Substitutions in a nanobody against a VOC family protein

The nanobody covers a surface of strands and adjoining loops on a VOC family protein from an Anaerolineae bacterium. Aromatic side chains lie beside acidic ones there, with a polar loop along one side. The target sequence may represent a single domain.

Target: MALNMRIHRTNTILYCRNWSDTVAFYQHYFDFTVTYETDWFVEFRLSHDTYLSIANASHTTIESVEGQGITLSWQVADVHEARTQLQQEGLEVSKLQKKWGALLFYLHDPEGHRIELWQPLSA

Starting nanobody (VHH): QVQLVESGGGLVQTGDSLRLSCAASGRTFSINIMGWFRQAPGKERELVAAIIPHPGPEYYADFAKGRFTISRDNAKNMLYLRMSSLKPEDTAVYYCAALTKKRSKLTVSDFDYWGQGTQVTVSS

Modelled complex:
């Protein structure tokens, strides 16, 4: 069964109480390219067709839920390298885990959103 | 160049609703950050709400959040401000404004084009 609706581009908008810290977190630790920026809304490019945006909840109509109920699951090329680099920069990261055919670890942004960085296990 | 003309102001009572309109001339309306400012007697002009020409949330000042709604119609080159639950402290001249730069602090000095304003008076 095929849907006629094709998603060409995605943008995940996180509504944050800790807006400034959360923007700084993604700029510093992930070095994402800023594609749009205002005093209350910053959009980052994650990859060719995927985007992440941070909105200041105090100036919008959507409230922050302090990261509850969301995991940002992002595939990276080298989970070992990513974990080592983030840990060396002082970020709190979980132990490496093997789950669902992947090697992965977890961290949290300043608003409390859980981030899962993973790569497929080589058989 | 952009020319902006506000309309829809008037005298209303506390608790009323009112919709302000801003007609924009020029072919580049859809690429500008658009905003509403207001200026009460003896006070500085202040940002009420702003809308970006990009997918994303609208900005609201604390006093406007939950009571006012900014919107736009790019096909008609119209910007709107729907105001509800109006209070006497909302009495001001309301201005439509446009900003051509993407990176901005949304201050009065950053906005390039301004309308002449429309008076809103909210009686007790």
């Amino acid at each position: 069964m095929a849907l006629n609706m094709r998603i060409h581009r995605t943008n995940t908008i996180l509504y944050c109480r800790n807006w400034s810290d959360t923007v700084a977190f993604y700029q510093h630790y992930f070095d994402f390219t800023v594609t749009y920026e205002t005093d209350w809304f910053v959009e980052f490019r994650l990859s060719h067709d995927t985007y992440l945006s941070i909105a200041n909840a105090s100036h919008t109509t959507i409230e922050s839920v302090e990261g509850q109920g969301i995991t940002l699951s992002w595939q990276v090329a080298d989970v070992h390298e990513a974990r080592t680099q983030l840990q060396q920069e002082g970020l709190e990261v979980s132990k490496l885990q093997k789950k669902w055919g992947a090697l992965l670890f977890y961290l949290h942004d300043p608003e409390g959103h859980r981030i899962e960085l993973w790569q497929p296990l080589s058989a | 160049q952009v020319q902006l003309v506000e309309s829809g102001g008037g005298l209303v009572q506390t608790g009323d609703s009112l919709r302000l309109s801003c007609a924009a001339s020029g072919r580049t309306f859809s690429i500008n950050i658009m905003g509403w400012f207001r200026q009460a007697p003896g006070k500085e002009r202040e940002l009420v709400a702003a809308i970006i020409p990009h997918p994303g949330p609208e900005y609201y000042a604390d006093f406007a959040k939950g009571r006012f709604t900014i919107s736009r119609d790019n096909a008609k080159n119209m910007l709107y401000l729907r105001m509800s639950s109006l209070k006497p402290e909302d009495t001001a001249v309301y201005y439509c404004a446009a900003l051509t730069k993407k990176r901005s602090k949304l201050t009065v000095s950053d906005f390039d084009y301004w309308g002449q304003g429309t008076q809103v008076t909210v009686s007790s």

All structures and binding outcomes here are computed from predicted models of the complex, not measured. Numbering is sequential along each chain rather than by an antibody scheme. Target residues are always labelled as such, and all others belong to the binder.

Initially, CDR2 lies against target Y36, W40 and F41, while CDR3 meets target Y36, E37, D39 and W40. Framework residues Y60 and K65 hydrogen bond to the loop spanning target A57 to T61. Each round modifies the template, meaning the best design so far, and is compared with it.

1. The first round combines H54Y in CDR2 with L106F in CDR3. H54 rests against target Y36 and E43 and hydrogen bonds to the latter, while L106 contacts target W40. The variant is predicted to bind far more weakly, and the starting design remains the template. No reliable binding pose emerges, so the contacts cannot say whether either larger ring or their combination is responsible.

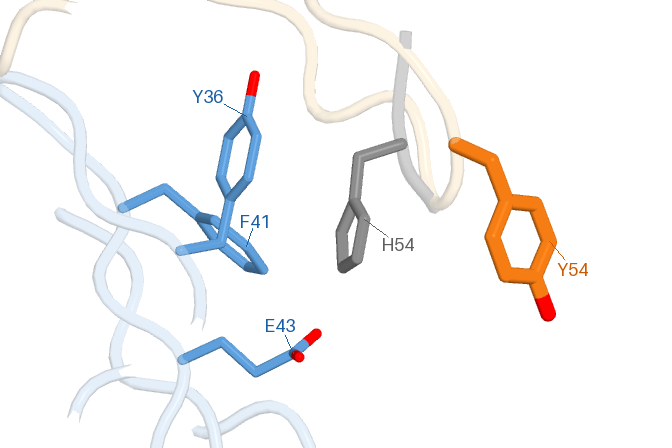
H54Y near target Y36, F41 and E43, with the variant laid onto the earlier pose and the old side chain gray, the new one orange and target residues blue. Only one of the repeated predictions is pictured each time, with dashes for its possible hydrogen bonds; the text follows the consensus of the predictions, so the two can differ.

2. P53A alters a CDR2 residue that only grazes target Y36, and R103M removes a CDR3 arginine that forms a salt bridge with target E37. Predicted binding is essentially unchanged, and neither substitution is kept. A53 stays peripheral, M103 lies against target V34 and E37, and N32 gains packing and a hydrogen bond with target Y36. These contacts may offset the lost salt bridge, or the bridge may contribute little.

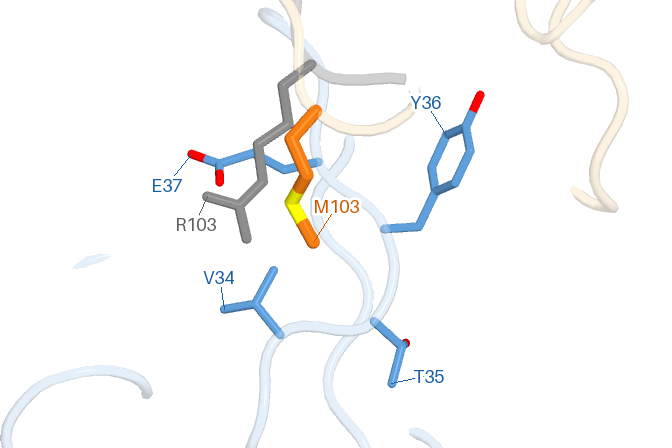
R103M with target V34, T35, Y36 and E37.

3. P53F is paired with H54Y, replacing the proline at the edge of target Y36 and the histidine that contacts target Y36 and E43. This design is expected to be a stronger binder and becomes the template. F53 remains marginal, while Y54 keeps both the packing and the hydrogen bond. A larger ring bearing a hydroxyl plausibly suits neighbors that are aromatic and acidic, but the contacts are too similar to assign the gain. Tyrosine here is evidently not enough by itself to explain round 1.

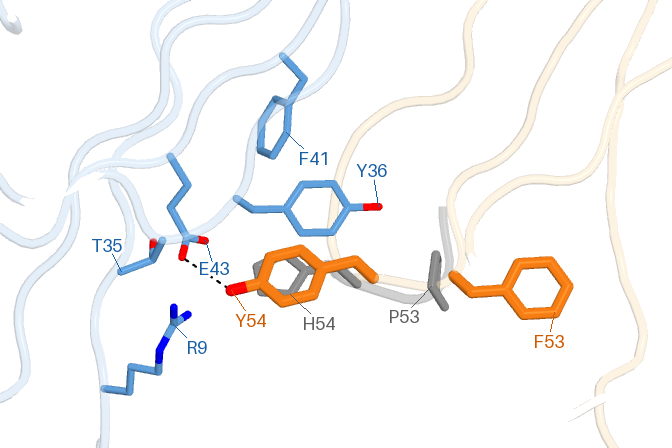
H54Y and P53F with target R9, T35, Y36, F41 and E43.

4. E58M and K105M exchange two charged residues for methionine. E58, in CDR2, lightly brushes target W40, H59 and T60, whereas K105, in CDR3, lies against target D39 and makes a backbone hydrogen bond with it. The pair is predicted to weaken binding sharply and is dropped. The complex cannot be modelled with confidence, though losing a positive charge beside an acidic patch is one possible cause.

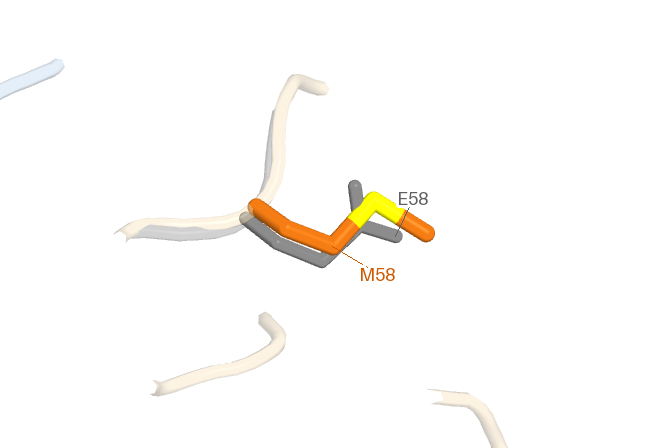
E58M, with no target residue close enough to be drawn.

5. The substitutions are P57Y and R103I. P57, in CDR2, nestles against target Y15, F41 and T60 and has a backbone hydrogen bond with target W40, while R103 pairs with target E37. The variant comes out far behind in the prediction, with no dependable pose, and is discarded. Since R103 was replaced without net cost in round 2, suspicion falls more on the loss of proline, whose compact ring also restrains the backbone.

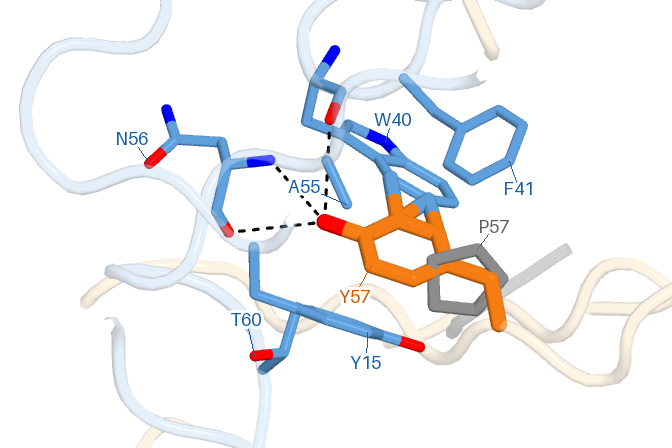
P57Y with target Y15, W40, F41, A55, N56 and T60.

6. K105R and L106E change adjacent CDR3 residues. Both make backbone hydrogen bonds with target D39, with K105 also resting on that residue and L106 on target W40. The design is predicted to bind more tightly, and both substitutions enter the template. R105 now lies along target E37 and forms a salt bridge with it, while E106 only skims target E37 and D39. Arginine's broad, charged tip suits a carboxylate partner and seems the likelier source of the gain, although it is not tested alone.

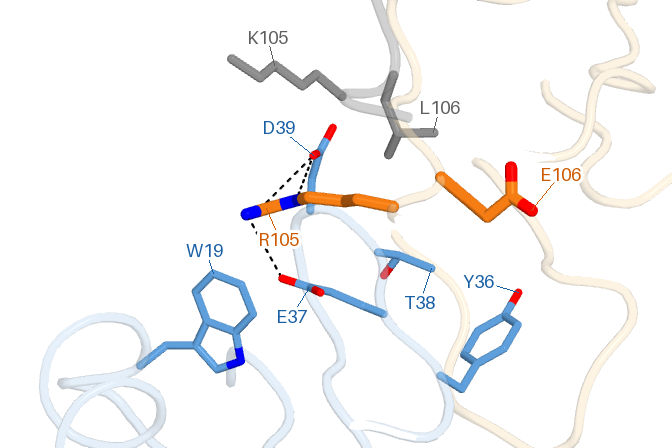
K105R and L106E with target W19, Y36, E37, T38 and D39, the old binder laid onto the new pose.

7. G56R and Y59R place two arginines in CDR2. G56 makes slight contact with target F41, and Y59 sits against target W40 and H59. A much weaker binder is expected, so the template stands. The model finds no convincing placement. There may be too little room for arginine in place of glycine, and the change at 59 gives up an aromatic partner for the target's tryptophan.

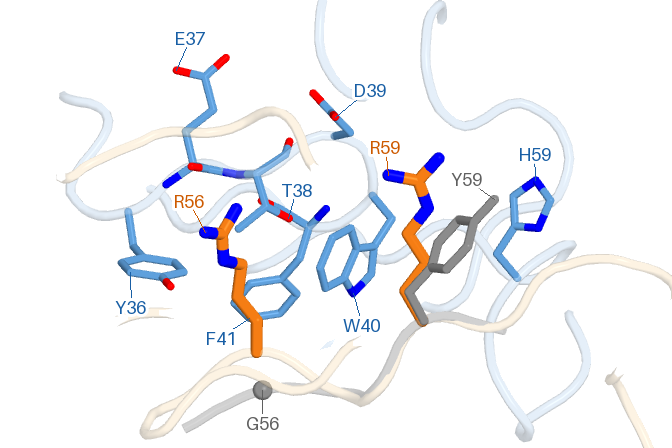
Y59R and G56R with target Y36 to F41 and H59, the variant laid onto the earlier pose.

8. A50L enlarges a CDR2 alanine that touches target W40, and P57Y again replaces the proline set against target Y15, F41 and T60. Together they are predicted to weaken binding greatly, and neither is retained. The pose is uncertain, but crowding is a reasonable guess because both add bulk around target W40. P57Y is also common to this round and round 5.

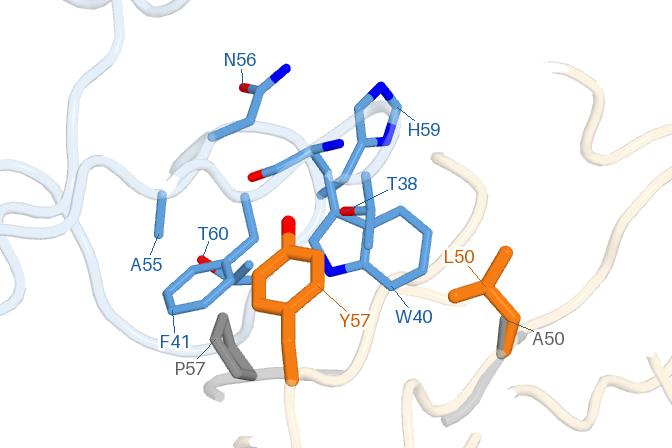
P57Y and A50L with target T38, W40, F41, A55, N56, H59 and T60, the variant laid onto the earlier pose.

9. P57G removes the ring that meets target Y15, F41 and T60, while Y59H puts a smaller ring at the contact with target W40 and H59. In the prediction this variant falls far behind the template, which is kept. No trustworthy pose is available to inspect. Glycine cannot crowd the site, so if position 57 is responsible, proline's particular shape or rigidity probably matters.

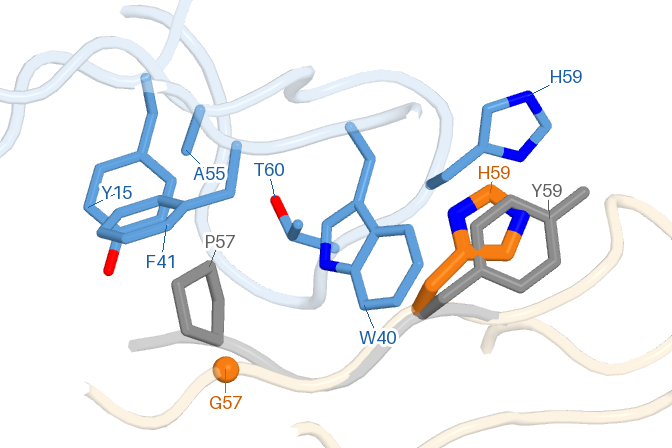
P57G and Y59H with target Y15, W40, F41, A55, H59 and T60, the variant laid onto the earlier pose.

10. In CDR3, R105Y replaces the arginine paired with target E37, and T107S trims a threonine at the fringe of target D39. Binding is predicted to be much weaker, and the pair is set aside. The binder has no well-defined placement. Tyrosine cannot form a salt bridge, which seems a likelier explanation than the loss of a peripheral methyl group.

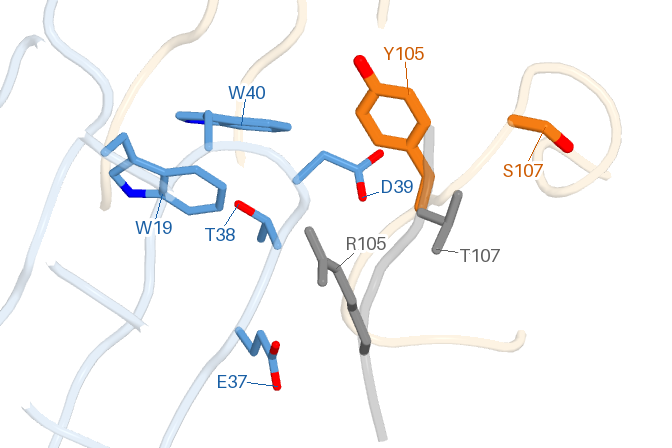
R105Y and T107S with target W19 and E37 to W40, the variant laid onto the earlier pose.

11. P57W and E58T alter consecutive CDR2 residues, the first seated against target Y15, F41 and T60 and the second only glancing off target W40, H59 and T60. The result is expected to be a far weaker binder and is not adopted. Again the pose is unresolved. Tyrosine, glycine and tryptophan at 57 all accompany large predicted losses, suggesting a preference for proline, although each comes with a second change.

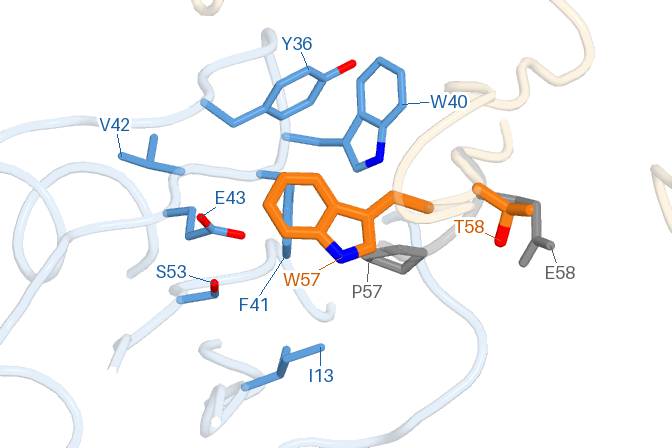
P57W and E58T with target I13, Y36, W40, F41, V42, E43 and S53, the variant laid onto the earlier pose.

12. E58D shortens the acid lying loosely beside target W40, H59 and T60, and E106F replaces the one skimming target E37 and D39. This design comes out ahead in the prediction and is the new template. D58 stays peripheral, but F106 packs against target Y36 and forms a main-chain hydrogen bond with target E37, and T107 settles onto target D39. Trading a negative charge near acids for an aromatic contact probably helps, though E58D may contribute. Y54 and F106, unfavorable together in round 1, now coexist, so their effect appears to depend on the surrounding sequence.

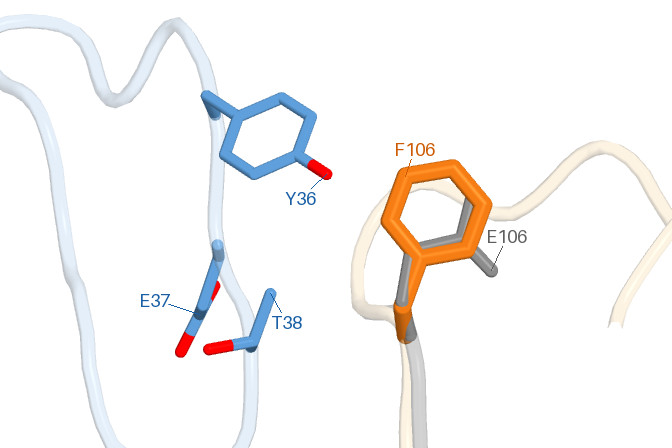
E106F with target Y36, E37 and T38.

13. Y54G removes the side chain that contacts target Y36 and hydrogen bonds to target E43. R105K shortens the arginine, which in this template forms salt bridges with both target E37 and D39. The variant is predicted to bind more weakly and is not carried forward. G54 makes no persistent contact, and K105 still touches target E37 but loses the bridges. Either loss could account for the result, and positive charge alone does not seem to reproduce arginine's reach.

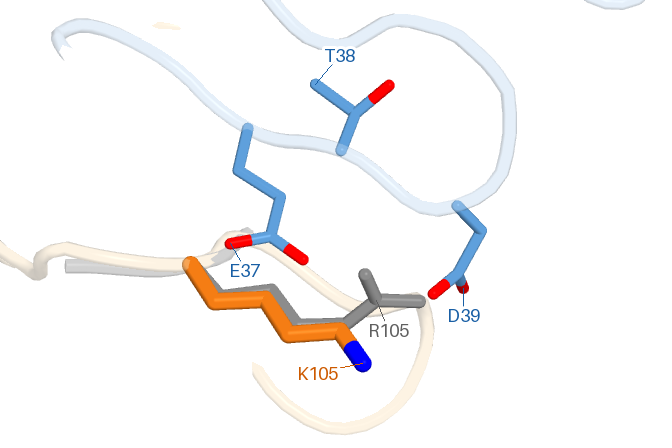
R105K with target E37, T38 and D39.

14. Y59N replaces the ring against target W40 and H59, and S104D adds an acid where a CDR3 serine grazes target E37. These changes are predicted to weaken binding severely, leaving the template in place. With no credible pose, lost aromatic packing and repulsion between neighboring acids both remain possible explanations.

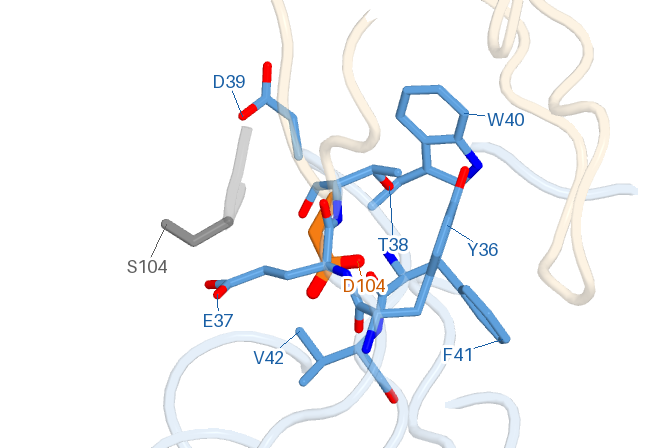
S104D with target Y36 to V42, the variant laid onto the earlier pose.

15. Y59F removes only the hydroxyl from the residue contacting target W40 and H59, while R105D reverses the charge facing target E37 and D39. The design trails far behind in the prediction and is dropped. Its pose is undetermined, but an aspartate facing acidic residues is the more obvious liability. The round therefore says little about whether the hydroxyl at 59 matters.

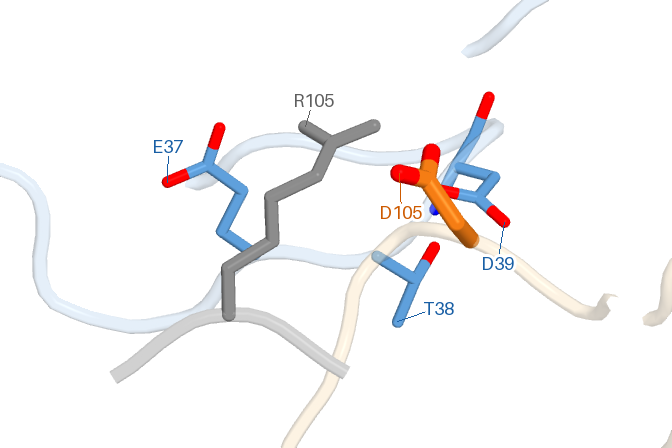
R105D with target E37, T38 and D39, the variant laid onto the earlier pose.

16. A50E changes the alanine against target W40, and V108I enlarges a CDR3 valine that has a backbone hydrogen bond with target D39. The variant is expected to be a much weaker binder, and the template is unchanged. E50 hydrogen bonds to target W40 but sits close to the like charge of target D39, against which I108 now packs. I52 loses its contact with target W40, P57 trades its hydrogen bond there for packing, and R105 no longer packs along target E37, contacting target W19 instead. Added bulk and repulsion may be displacing both loops.

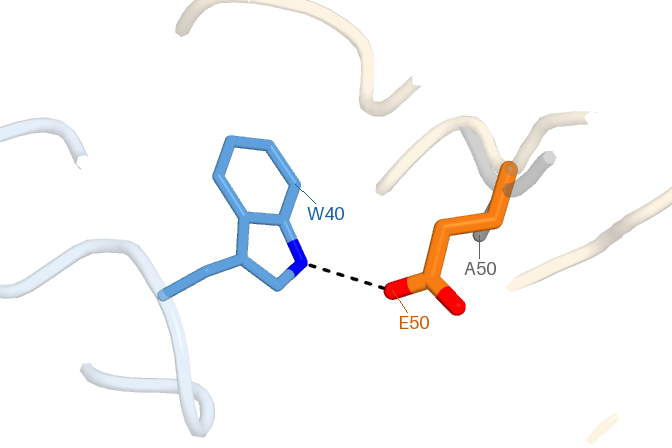
A50E with target W40.

17. Y54G again removes the tyrosine at target Y36 and E43, this time with G56V at the glycine bordering target F41. The variant is predicted to bind far more weakly and is not kept. V56 gains contact with target Y36 and F41, and S104 makes a main-chain hydrogen bond with target E37. However, G54 has no lasting contact, and R105 loses its salt bridge to target D39. The new packing apparently cannot compensate, and valine may itself strain a loop shaped around glycine.

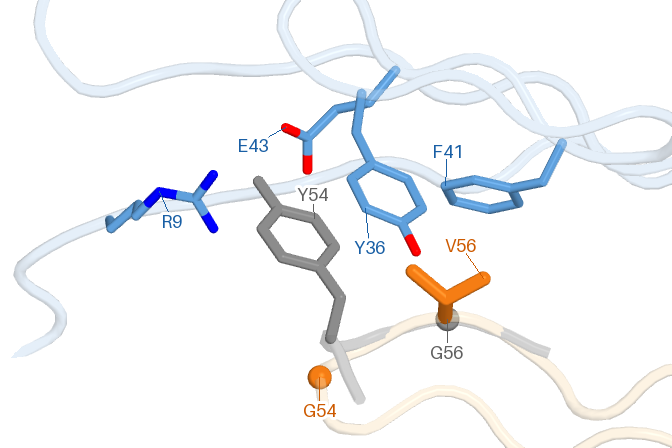
Y54G and G56V with target R9, Y36, F41 and E43.

The best design overall is that of round 12, which differs from the start by P53F, H54Y, E58D, K105R and L106F. It is predicted to bind far more tightly than the starting nanobody, with a confidently modelled interface.

Final nanobody: QVQLVESGGGLVQTGDSLRLSCAASGRTFSINIMGWFRQAPGKERELVAAIIFYPGPDYYADFAKGRFTISRDNAKNMLYLRMSSLKPEDTAVYYCAALTKKRSRFTVSDFDYWGQGTQVTVSS

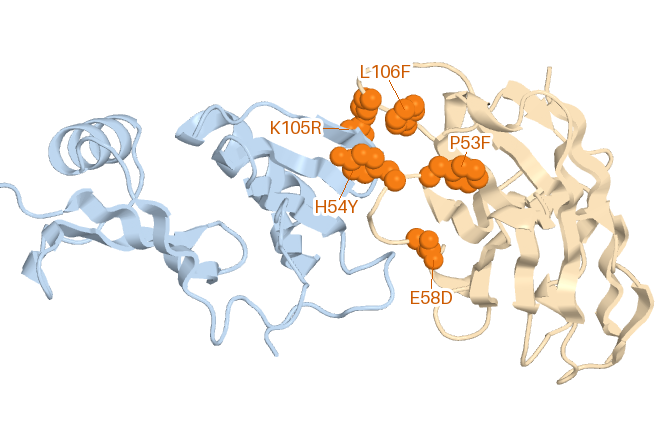
The final complex, with the target pale blue, the binder pale orange and the side chains that differ from the start shown as orange spheres.

The predictions favor a binder that covers this target's aromatic residues closely and answers its acids with a positive charge. In CDR2, that means a small A50 against target W40, I52 against target Y36 and W40, Y54 reaching target Y36 and E43, P57 against target Y15, F41 and T60, and Y59 against target W40 and H59. In CDR3, they favor R105 bridging target E37 and D39 and an aromatic F106 on target Y36, supported by T107 and V108 at target D39. Framework Y60 and K65 hold the target's polar loop through hydrogen bonds, although they, like I52, are never varied.

The predictions argue against replacing P57 or Y59, adding bulk at 50 or 56, removing the ring at 54, and placing acids at 50, 104 or 105. Because substitutions always come in pairs, these preferences are inferences, best supported where a position is varied repeatedly, as at 57 and 105.